Side-chain replacements in a minibinder against a Bradyrhizobium rhodanese-like protein

The target is a rhodanese-like domain-containing protein from Bradyrhizobium sp., possibly just one domain of the full protein, and the binder is a 68-residue minibinder.

Target sequence: MRRRFGAAAVFLGAFVICQPGFAAENWPDSVDQYVAQVRKTIDTTDMEGYLAVVNHPNGALLVDVREETEFKAGHVPGTVNVSRGRLEFRIWKPLGYPGKVEMNRKIYVQCATGGRATLAAKQLRDIGFTNVTAVVMELAEWQKKGYPFVKDESK

Starting binder: MSQAARDLLENIREAAANLDPRVARRRLEIQEELVREDAGLPEEEAQFSPDDTRELLRELRRRLRELQ

Structure prediction before any mutation:
């Protein structure tokens, strides 16, 4: 008769009392967490997906939601600049306002790192646009790869 | 009424009839602000005449009341 128990160090951290999960009803702990939550609810593409669109837009509207000073310092060609702070009001003219605006028109929104673009896509969805894709990429990496990039002319 | 104003009026009616009411209300509030901005422009820059502006704002306000 020989039982061989390894004398386990019984590590009973058994009092991790976590967590009734009702804190704050899924309120985010940070802006980054909020952006991640929003991103789950919208269509996205990565840098290579956007490169394909930039090369062949096929009637899509390509929107750079950065500030004007960022845009003038350099941007992806074929984009129109509509800062995110003005987006719900200024998106209409590039889409043909006051003429008919097709709410299902394909729209890509792009910024420097994808955070503003993610929130911009939600802004547009919240006012009835149905075909919006956020570009999640690093614009600095786009430039390092030698992908299309232009500067506005001096006045 | 100009054709641009007729087009906008039809877009307003379609939005009010076809969108979820909360989305429609937000969209119509935005459209009202755009029409008011236009009315504040010099006459040679404005897209809508004063008569068309009045008609557009009347329709927008009527639809917004219905969506409350």
């Amino acid at each position: 008769m020989r039982r061989r128990f390894g004398a386990a160090a019984v590590f009973l951290g058994a009092f991790v009392i976590c967590q009734p999960g009702f804190a704050a009803e899924n309120w985010p702990d940070s802006v980054d967490q909020y952006v991640a939550q929003v991103r789950k609810t919208i269509d996205t593409t990565d840098m290579e997906g956007y490169l394909a669109v930039v090369n062949h837009p096929n009637g899509a509207l390509l929107v750079d939601v950065r500030e004007e000073t960022e845009f003038k310092a350099g941007h992806v060609p074929g984009t129109v600049n509509v800062s995110r702070g003005r987006l719900e009001f200024r998106i209409w003219k590039p889409l043909g306002y006051p003429g008919k605006v097709e709410m299902n028109r394909k729209i890509y929104v792009q910024c420097a790192t994808g955070g503003r673009a993610t929130l911009a896509a939600k802004q547009l969805r919240d006012i009835g646009f149905t075909n919006v894709t956020a570009v999640v990429m690093e614009l600095a990496e786009w430039q390092k790869k030698g992908y299309p990039f232009v500067k506005d002319e001096s006045k | 009424m100009s054709q641009a104003a007729r087009d906008l009026l039809e877009n307003i009616r379609e939005a009010a009839a076809n969108l979820d009411p909360r989305v429609a209300r937000r969209r119509l509030e935005i459209q009202e602000e755009l029409v008011r901005e236009d009315a504040g422009l010099p006459e040679e820059e404005a897209q809508f005449s004063p008569d068309d502006t009045r008609e557009l704002l009347r329709e927008l306000r009527r639809r917004l009341r219905e969506l409350q």

The site on the target combines helical residues, including Glu88, Phe89, Arg90, Trp92, Asp126 and Ile127, with loop residues, including Tyr97 through Val101, Met103 and Gly128. The binder meets it with its first two helices and the loop after them. All structures and effects on binding here are computed, and none has been checked by experiment. Each variant is built on the best design so far, which I call the baseline, and compared with it.

The Asp7Val variant is predicted to bind the target far worse. Binder Asp7, in helix 1, rests against target Gly99, and with valine the model cannot place the binder reliably. A greasy, beta-branched residue may suit neither the helix nor the polar backbone of that target loop.

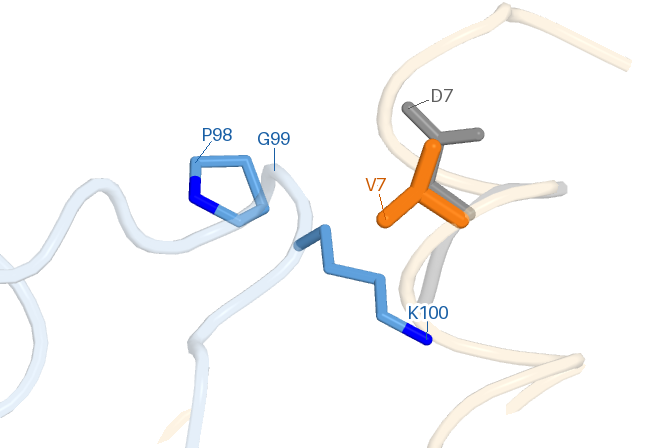
Asp7Val laid onto the earlier pose near target Pro98, Gly99 and Lys100, with the old side chain gray, the new one orange and target residues blue. Here and below, any dashes link polar atoms that lie close in one sampled model; the text counts only contacts that most of the models share.

If Glu33Leu is tested, it is expected to come out behind the baseline. Binder Glu33, in helix 2, lies against target Phe89. Leucine looks like a natural partner for an aromatic ring, yet no dependable complex emerges. Perhaps this position is partly exposed and benefits from a polar tip.

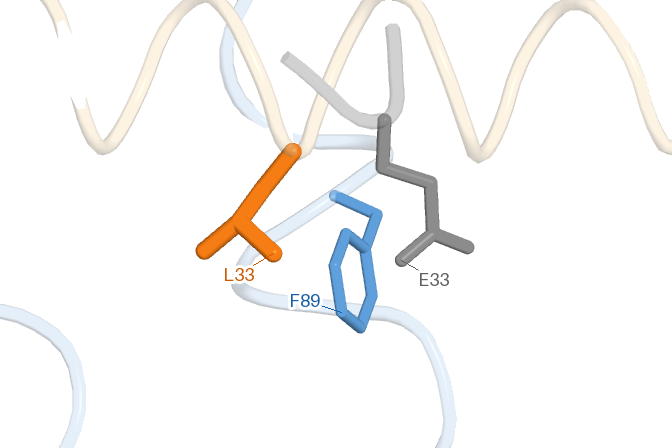
Glu33Leu beside target Phe89.

For binding to the target, Gln31Met is predicted to be detrimental. Binder Gln31, also in helix 2, only grazes target Trp92 and Tyr97. Methionine leaves the docking uncertain, and such faint original contacts do not explain why.

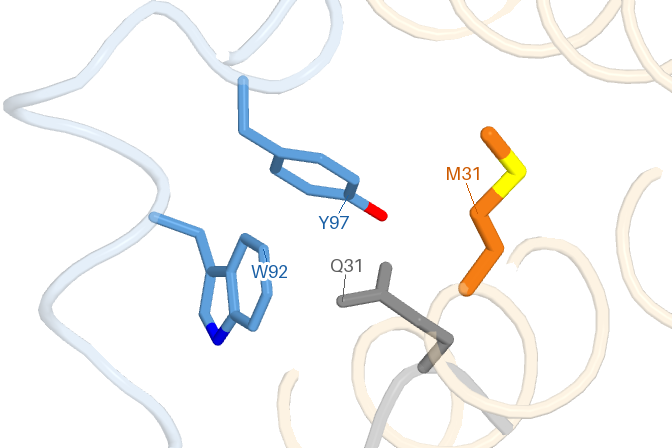
Gln31Met with target Trp92 and Tyr97.

Per the model, Gln47Tyr probably enhances recognition of the target. In the binder's loop, Gln47 touches target Pro98, while tyrosine reaches both Pro98 and Tyr97. Aromatic rings often sit well against proline and other rings, though the added contact need not be the cause of the gain. Tyr47 joins the baseline.

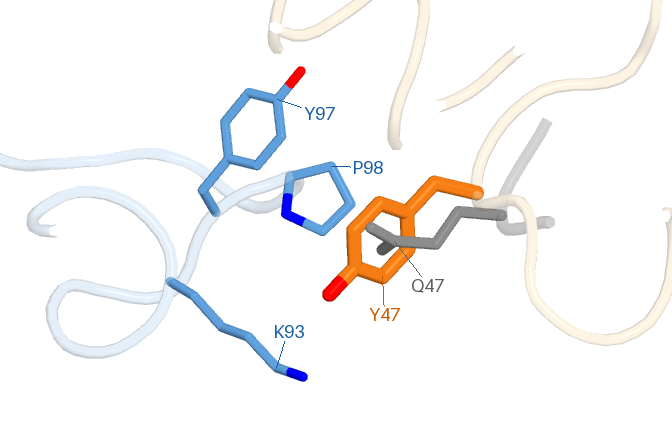
Gln47Tyr with target Lys93, Tyr97 and Pro98.

Assuming the binder acquires Asp7Met, the complex is expected to be much less stable. In this baseline, binder Asp7 just skims target Pro98, Gly99 and Lys100, and the methionine version has no trustworthy placement. Methionine is comfortable in helices, so valine's branching cannot account for both results. Both replacements remove a negative charge near target Lys100, which may matter more than the light contact suggests.

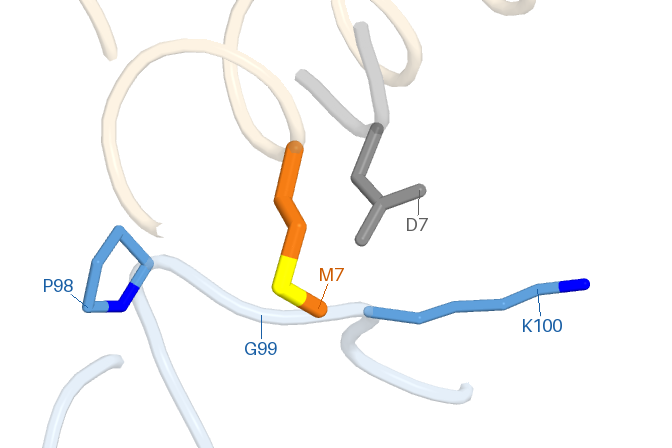
Asp7Met near target Pro98, Gly99 and Lys100.

The Ile30Trp variant probably binds far worse, according to the model. Binder Ile30 sits in the middle of the helix 2 face, nestled among target Glu88, Phe89, Trp92 and Ile127. With tryptophan, no convincing arrangement is found. I infer that this largely hydrophobic hollow fits isoleucine closely and has no room for an indole.

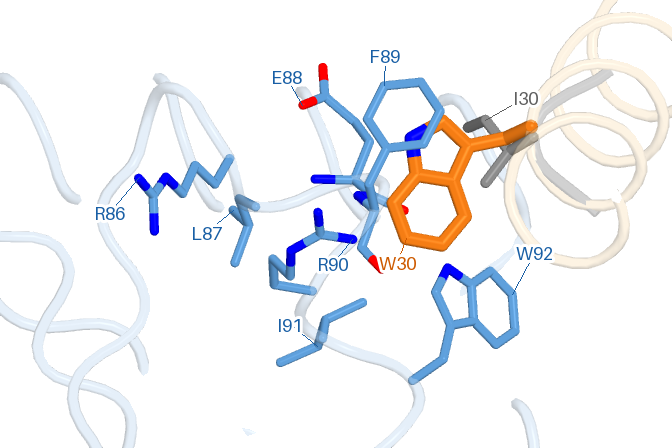
Ile30Trp laid onto the earlier pose, with target residues Arg86 through Trp92.

Tyr47Ala, if tested, is predicted to finish about level with the baseline. Alanine in the binder's loop keeps the contact with target Pro98 and gives up the one with Tyr97. Since losing the ring costs so little, its contact with Tyr97 is an incomplete explanation for the earlier gain over glutamine. The baseline keeps Tyr47.

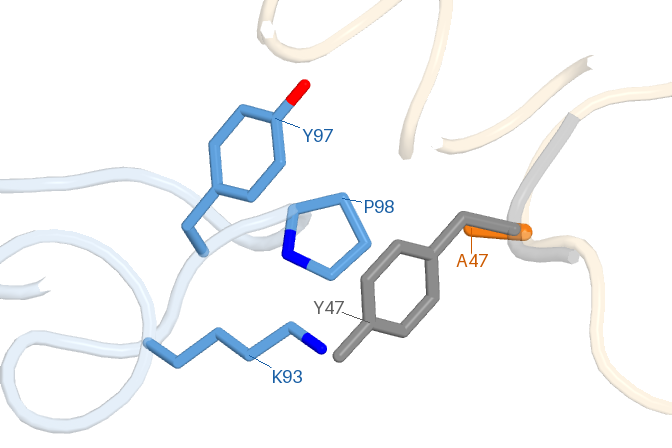
Tyr47Ala with target Lys93, Tyr97 and Pro98.

In the modeled complex, Arg26Lys is roughly neutral for binding. Binder Arg26, in helix 2, hydrogen bonds to the backbone of target Asp126 and leans on Ile127. Lysine keeps only the Ile127 contact, while binder Asp7 settles against target Gly99. The hydrogen bond therefore seems dispensable, at least when a long, positive side chain remains. Arg26 stays.

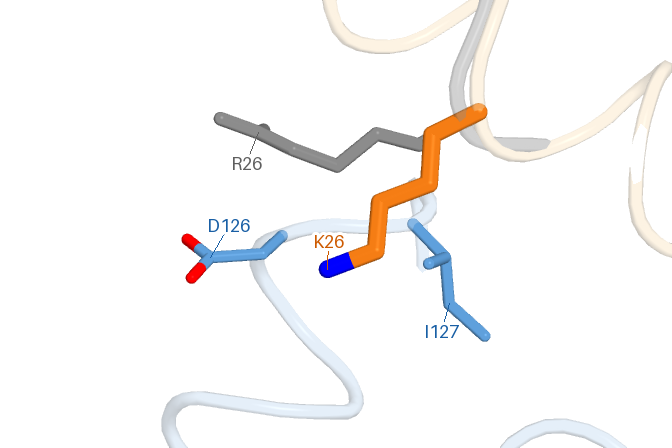
Arg26Lys beside target Asp126 and Ile127.

Going by the model, Ile30Gln+Glu37Leu severely impairs recognition of the target. One replacement puts a polar amide into the hollow occupied by binder Ile30, and the other removes the salt bridge from binder Glu37, further along helix 2, to target Arg90. The variant has no well-defined binding mode. Either change could be responsible, and the pair cannot tell us which.

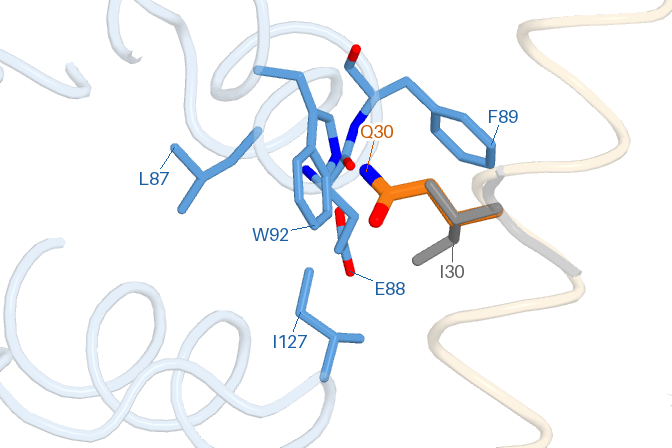
The Ile30Gln replacement laid onto the earlier pose, with target Leu87, Glu88, Phe89, Trp92 and Ile127.

With Leu34Phe in the binder, the predicted complex is much less stable. Binder Leu34, one helical turn beyond Ile30, fits against target Trp92 and Tyr97, and phenylalanine leaves the model unsure where the binder goes. An aromatic neighborhood does not necessarily want another ring, and this one is probably too large or too flat for the space.

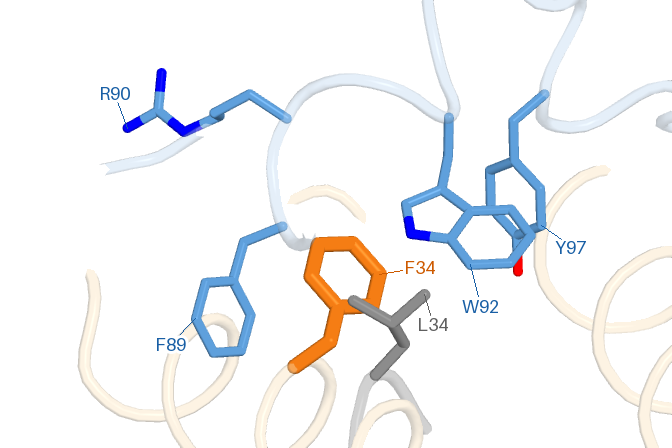
Leu34Phe among target Phe89, Arg90, Trp92 and Tyr97.

The Ala4Gln+Tyr47Leu variant is expected to bind worse. At binder position 4, early in helix 1, glutamine touches target Pro98 as alanine does. Leu47 also retains Pro98 but loses Tyr97. Alanine at 47 loses that same contact harmlessly, so the cost may come from Gln4, from leucine's shape, or from both.

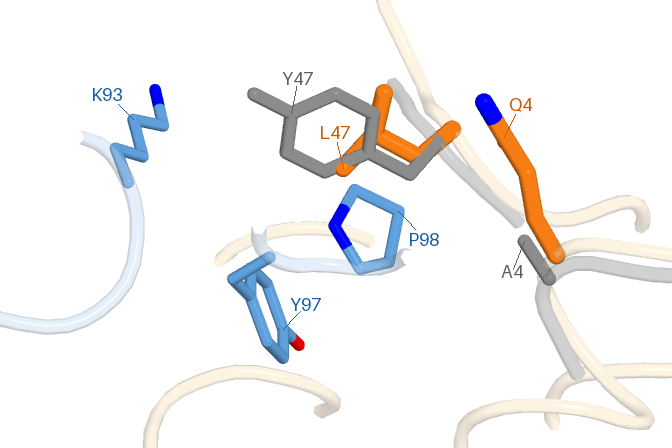
Ala4Gln+Tyr47Leu with target Lys93, Tyr97 and Pro98.

Put to the test, Glu10Gly+Leu19Met is predicted to fall far behind the baseline. Binder Glu10, in helix 1, brushes target Lys100, and binder Leu19, in the loop between the first two helices, lies against target Gly128. Together the replacements give no reliable complex. Glycine may loosen the helix while removing a helpful charge, but its effect cannot be separated from that of methionine.

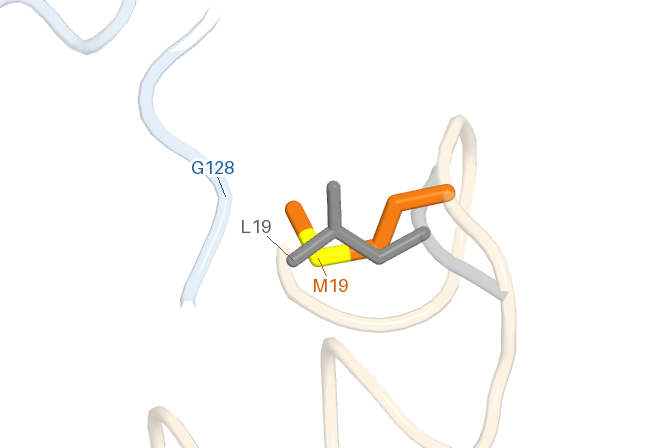
The Leu19Met replacement beside target Gly128.

For modeled binding, Arg27Lys+Glu37Lys is strongly detrimental. Binder Arg27, in helix 2, lies along target Trp92 and Met103, and lysine lacks its broad, flat guanidinium group. Lys37 puts a positive charge opposite target Arg90, where there was a salt bridge. The docking becomes doubtful. Repulsion is a plausible reason, although neither replacement is tried alone.

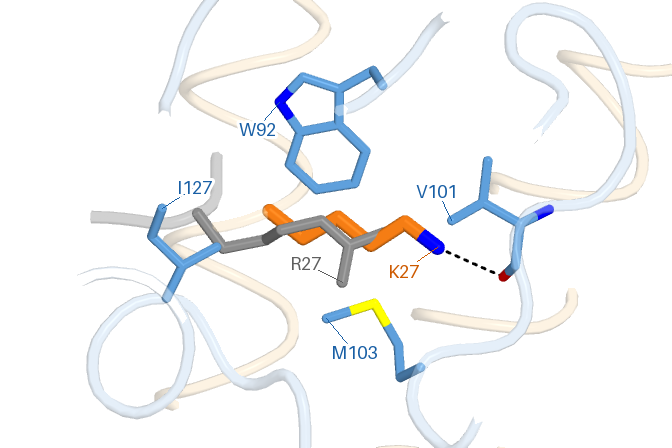
The Arg27Lys replacement with target Trp92, Val101, Met103 and Ile127.

Per the model, Leu8Ala+Gln31Leu greatly enhances recognition of the target. In helix 1, binder Leu8 rests on target Tyr97, whereas Ala8 makes a backbone-to-backbone hydrogen bond with Pro98. Leu31 only lightly meets target Tyr97, where glutamine grazed both Tyr97 and Trp92. Elsewhere, binder Asn11 gains hydrogen bonds to the backbone of target Pro98 and Gly99, binder Asp7 closes on Gly99, and binder Ala4 leaves Pro98.

My reading is that the smaller side chain lets helix 1 approach the target loop and pair with its backbone. Leu31 could contribute too, although the methionine result argues against a general benefit from hydrophobicity there. Neither can be credited alone, and both enter the baseline.

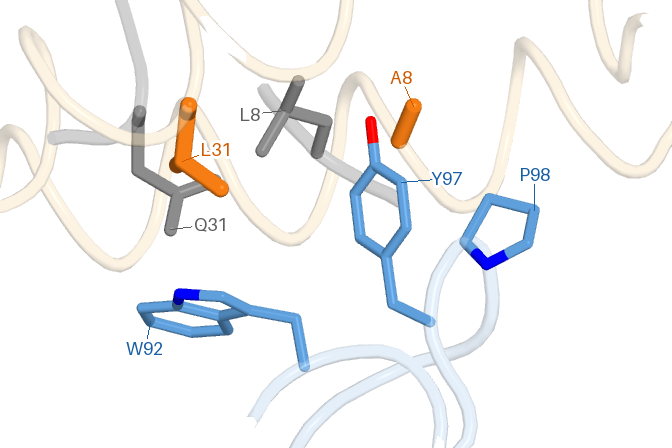
Leu8Ala+Gln31Leu with target Trp92, Tyr97 and Pro98.

Should the binder acquire Ile30Thr, the computed complex becomes far less stable. Threonine keeps isoleucine's beta branch but is shorter and carries a hydroxyl, and the binder no longer has a credible position. It probably underfills the space among target Glu88, Phe89, Trp92 and Ile127. Together with the tryptophan and glutamine variants, this suggests that both size and nonpolar character matter here.

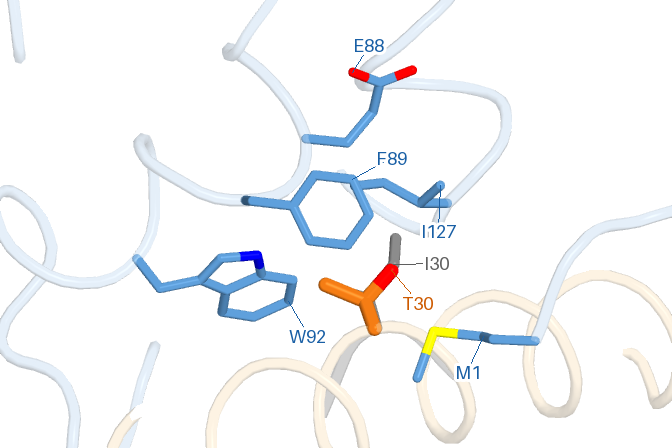
Ile30Thr laid onto the earlier pose, with target Met1, Glu88, Phe89, Trp92 and Ile127.

The Val23Thr variant is predicted to bind the target better. Near the start of binder helix 2, valine and the similarly shaped threonine both contact target Ile127. The differences lie elsewhere: binder Asn18 and Leu19 now meet target Met103, binder Ala4 returns to Pro98, and binder Asn11 loses its hydrogen bond to Pro98. A small shift of the whole binder may be responsible, since the local contact does not explain the gain. Thr23 is carried forward.

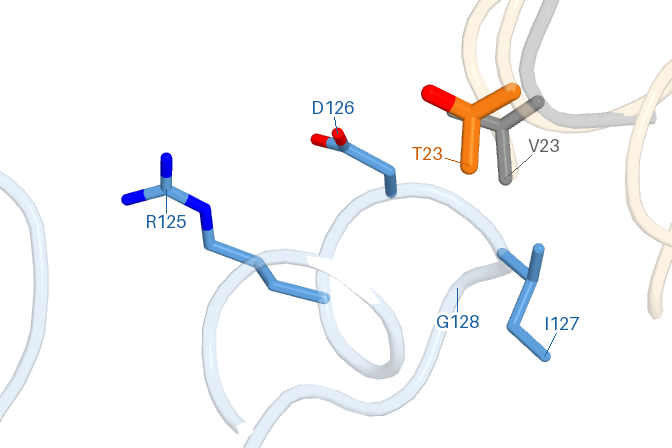
Val23Thr with target Arg125, Asp126, Ile127 and Gly128.

The best design overall is thus Leu8Ala+Val23Thr+Gln31Leu+Gln47Tyr. It is predicted to bind far better than the starting binder, and its interface is modeled with confidence.

Final binder: MSQAARDALENIREAAANLDPRTARRRLEILEELVREDAGLPEEEAYFSPDDTRELLRELRRRLRELQ

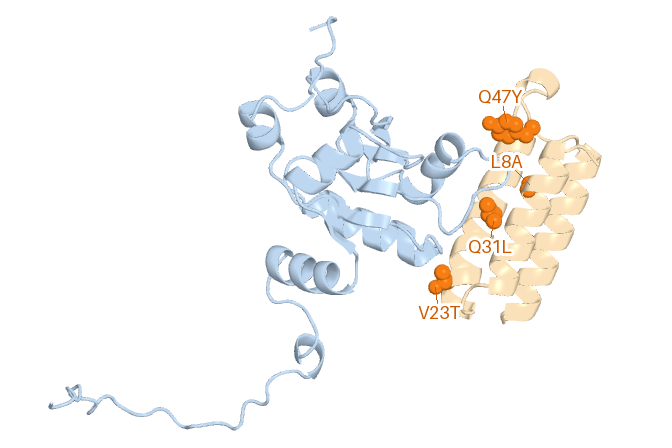
The whole final complex, with the target pale blue, the binder pale orange and the side chains that differ from the start as orange spheres.

What the predictions favor for this target is a helix with medium-sized aliphatic side chains facing its aromatic patch. Binder Ile30 fills the hollow by target Phe89, Trp92 and Ile127, while binder Leu34 and, in the final model, Leu31 lie against Trp92. Around them, keep binder Glu33 by target Phe89, Glu37 opposite Arg90, and Arg27 along Trp92 and Met103, bearing in mind that the evidence for 27 and 37 comes only from paired replacements. By target Ile127, threonine is preferred to valine at binder position 23, and either arginine or lysine serves at 26.

Along the target loop from Tyr97 to Val101, the predictions favor a close approach by binder helix 1, with aspartate at 7, a small alanine at 8 (tried only with Leu31), and Asn11 bonding to the target backbone. Binder Tyr47 and Phe48 cover target Tyr97 and Pro98, though alanine does about as well at 47. The models discourage larger rings at binder positions 30 and 34, polar residues at 30, methionine at 31, and trading the acids at 7, 33 and probably 37 for hydrophobic side chains.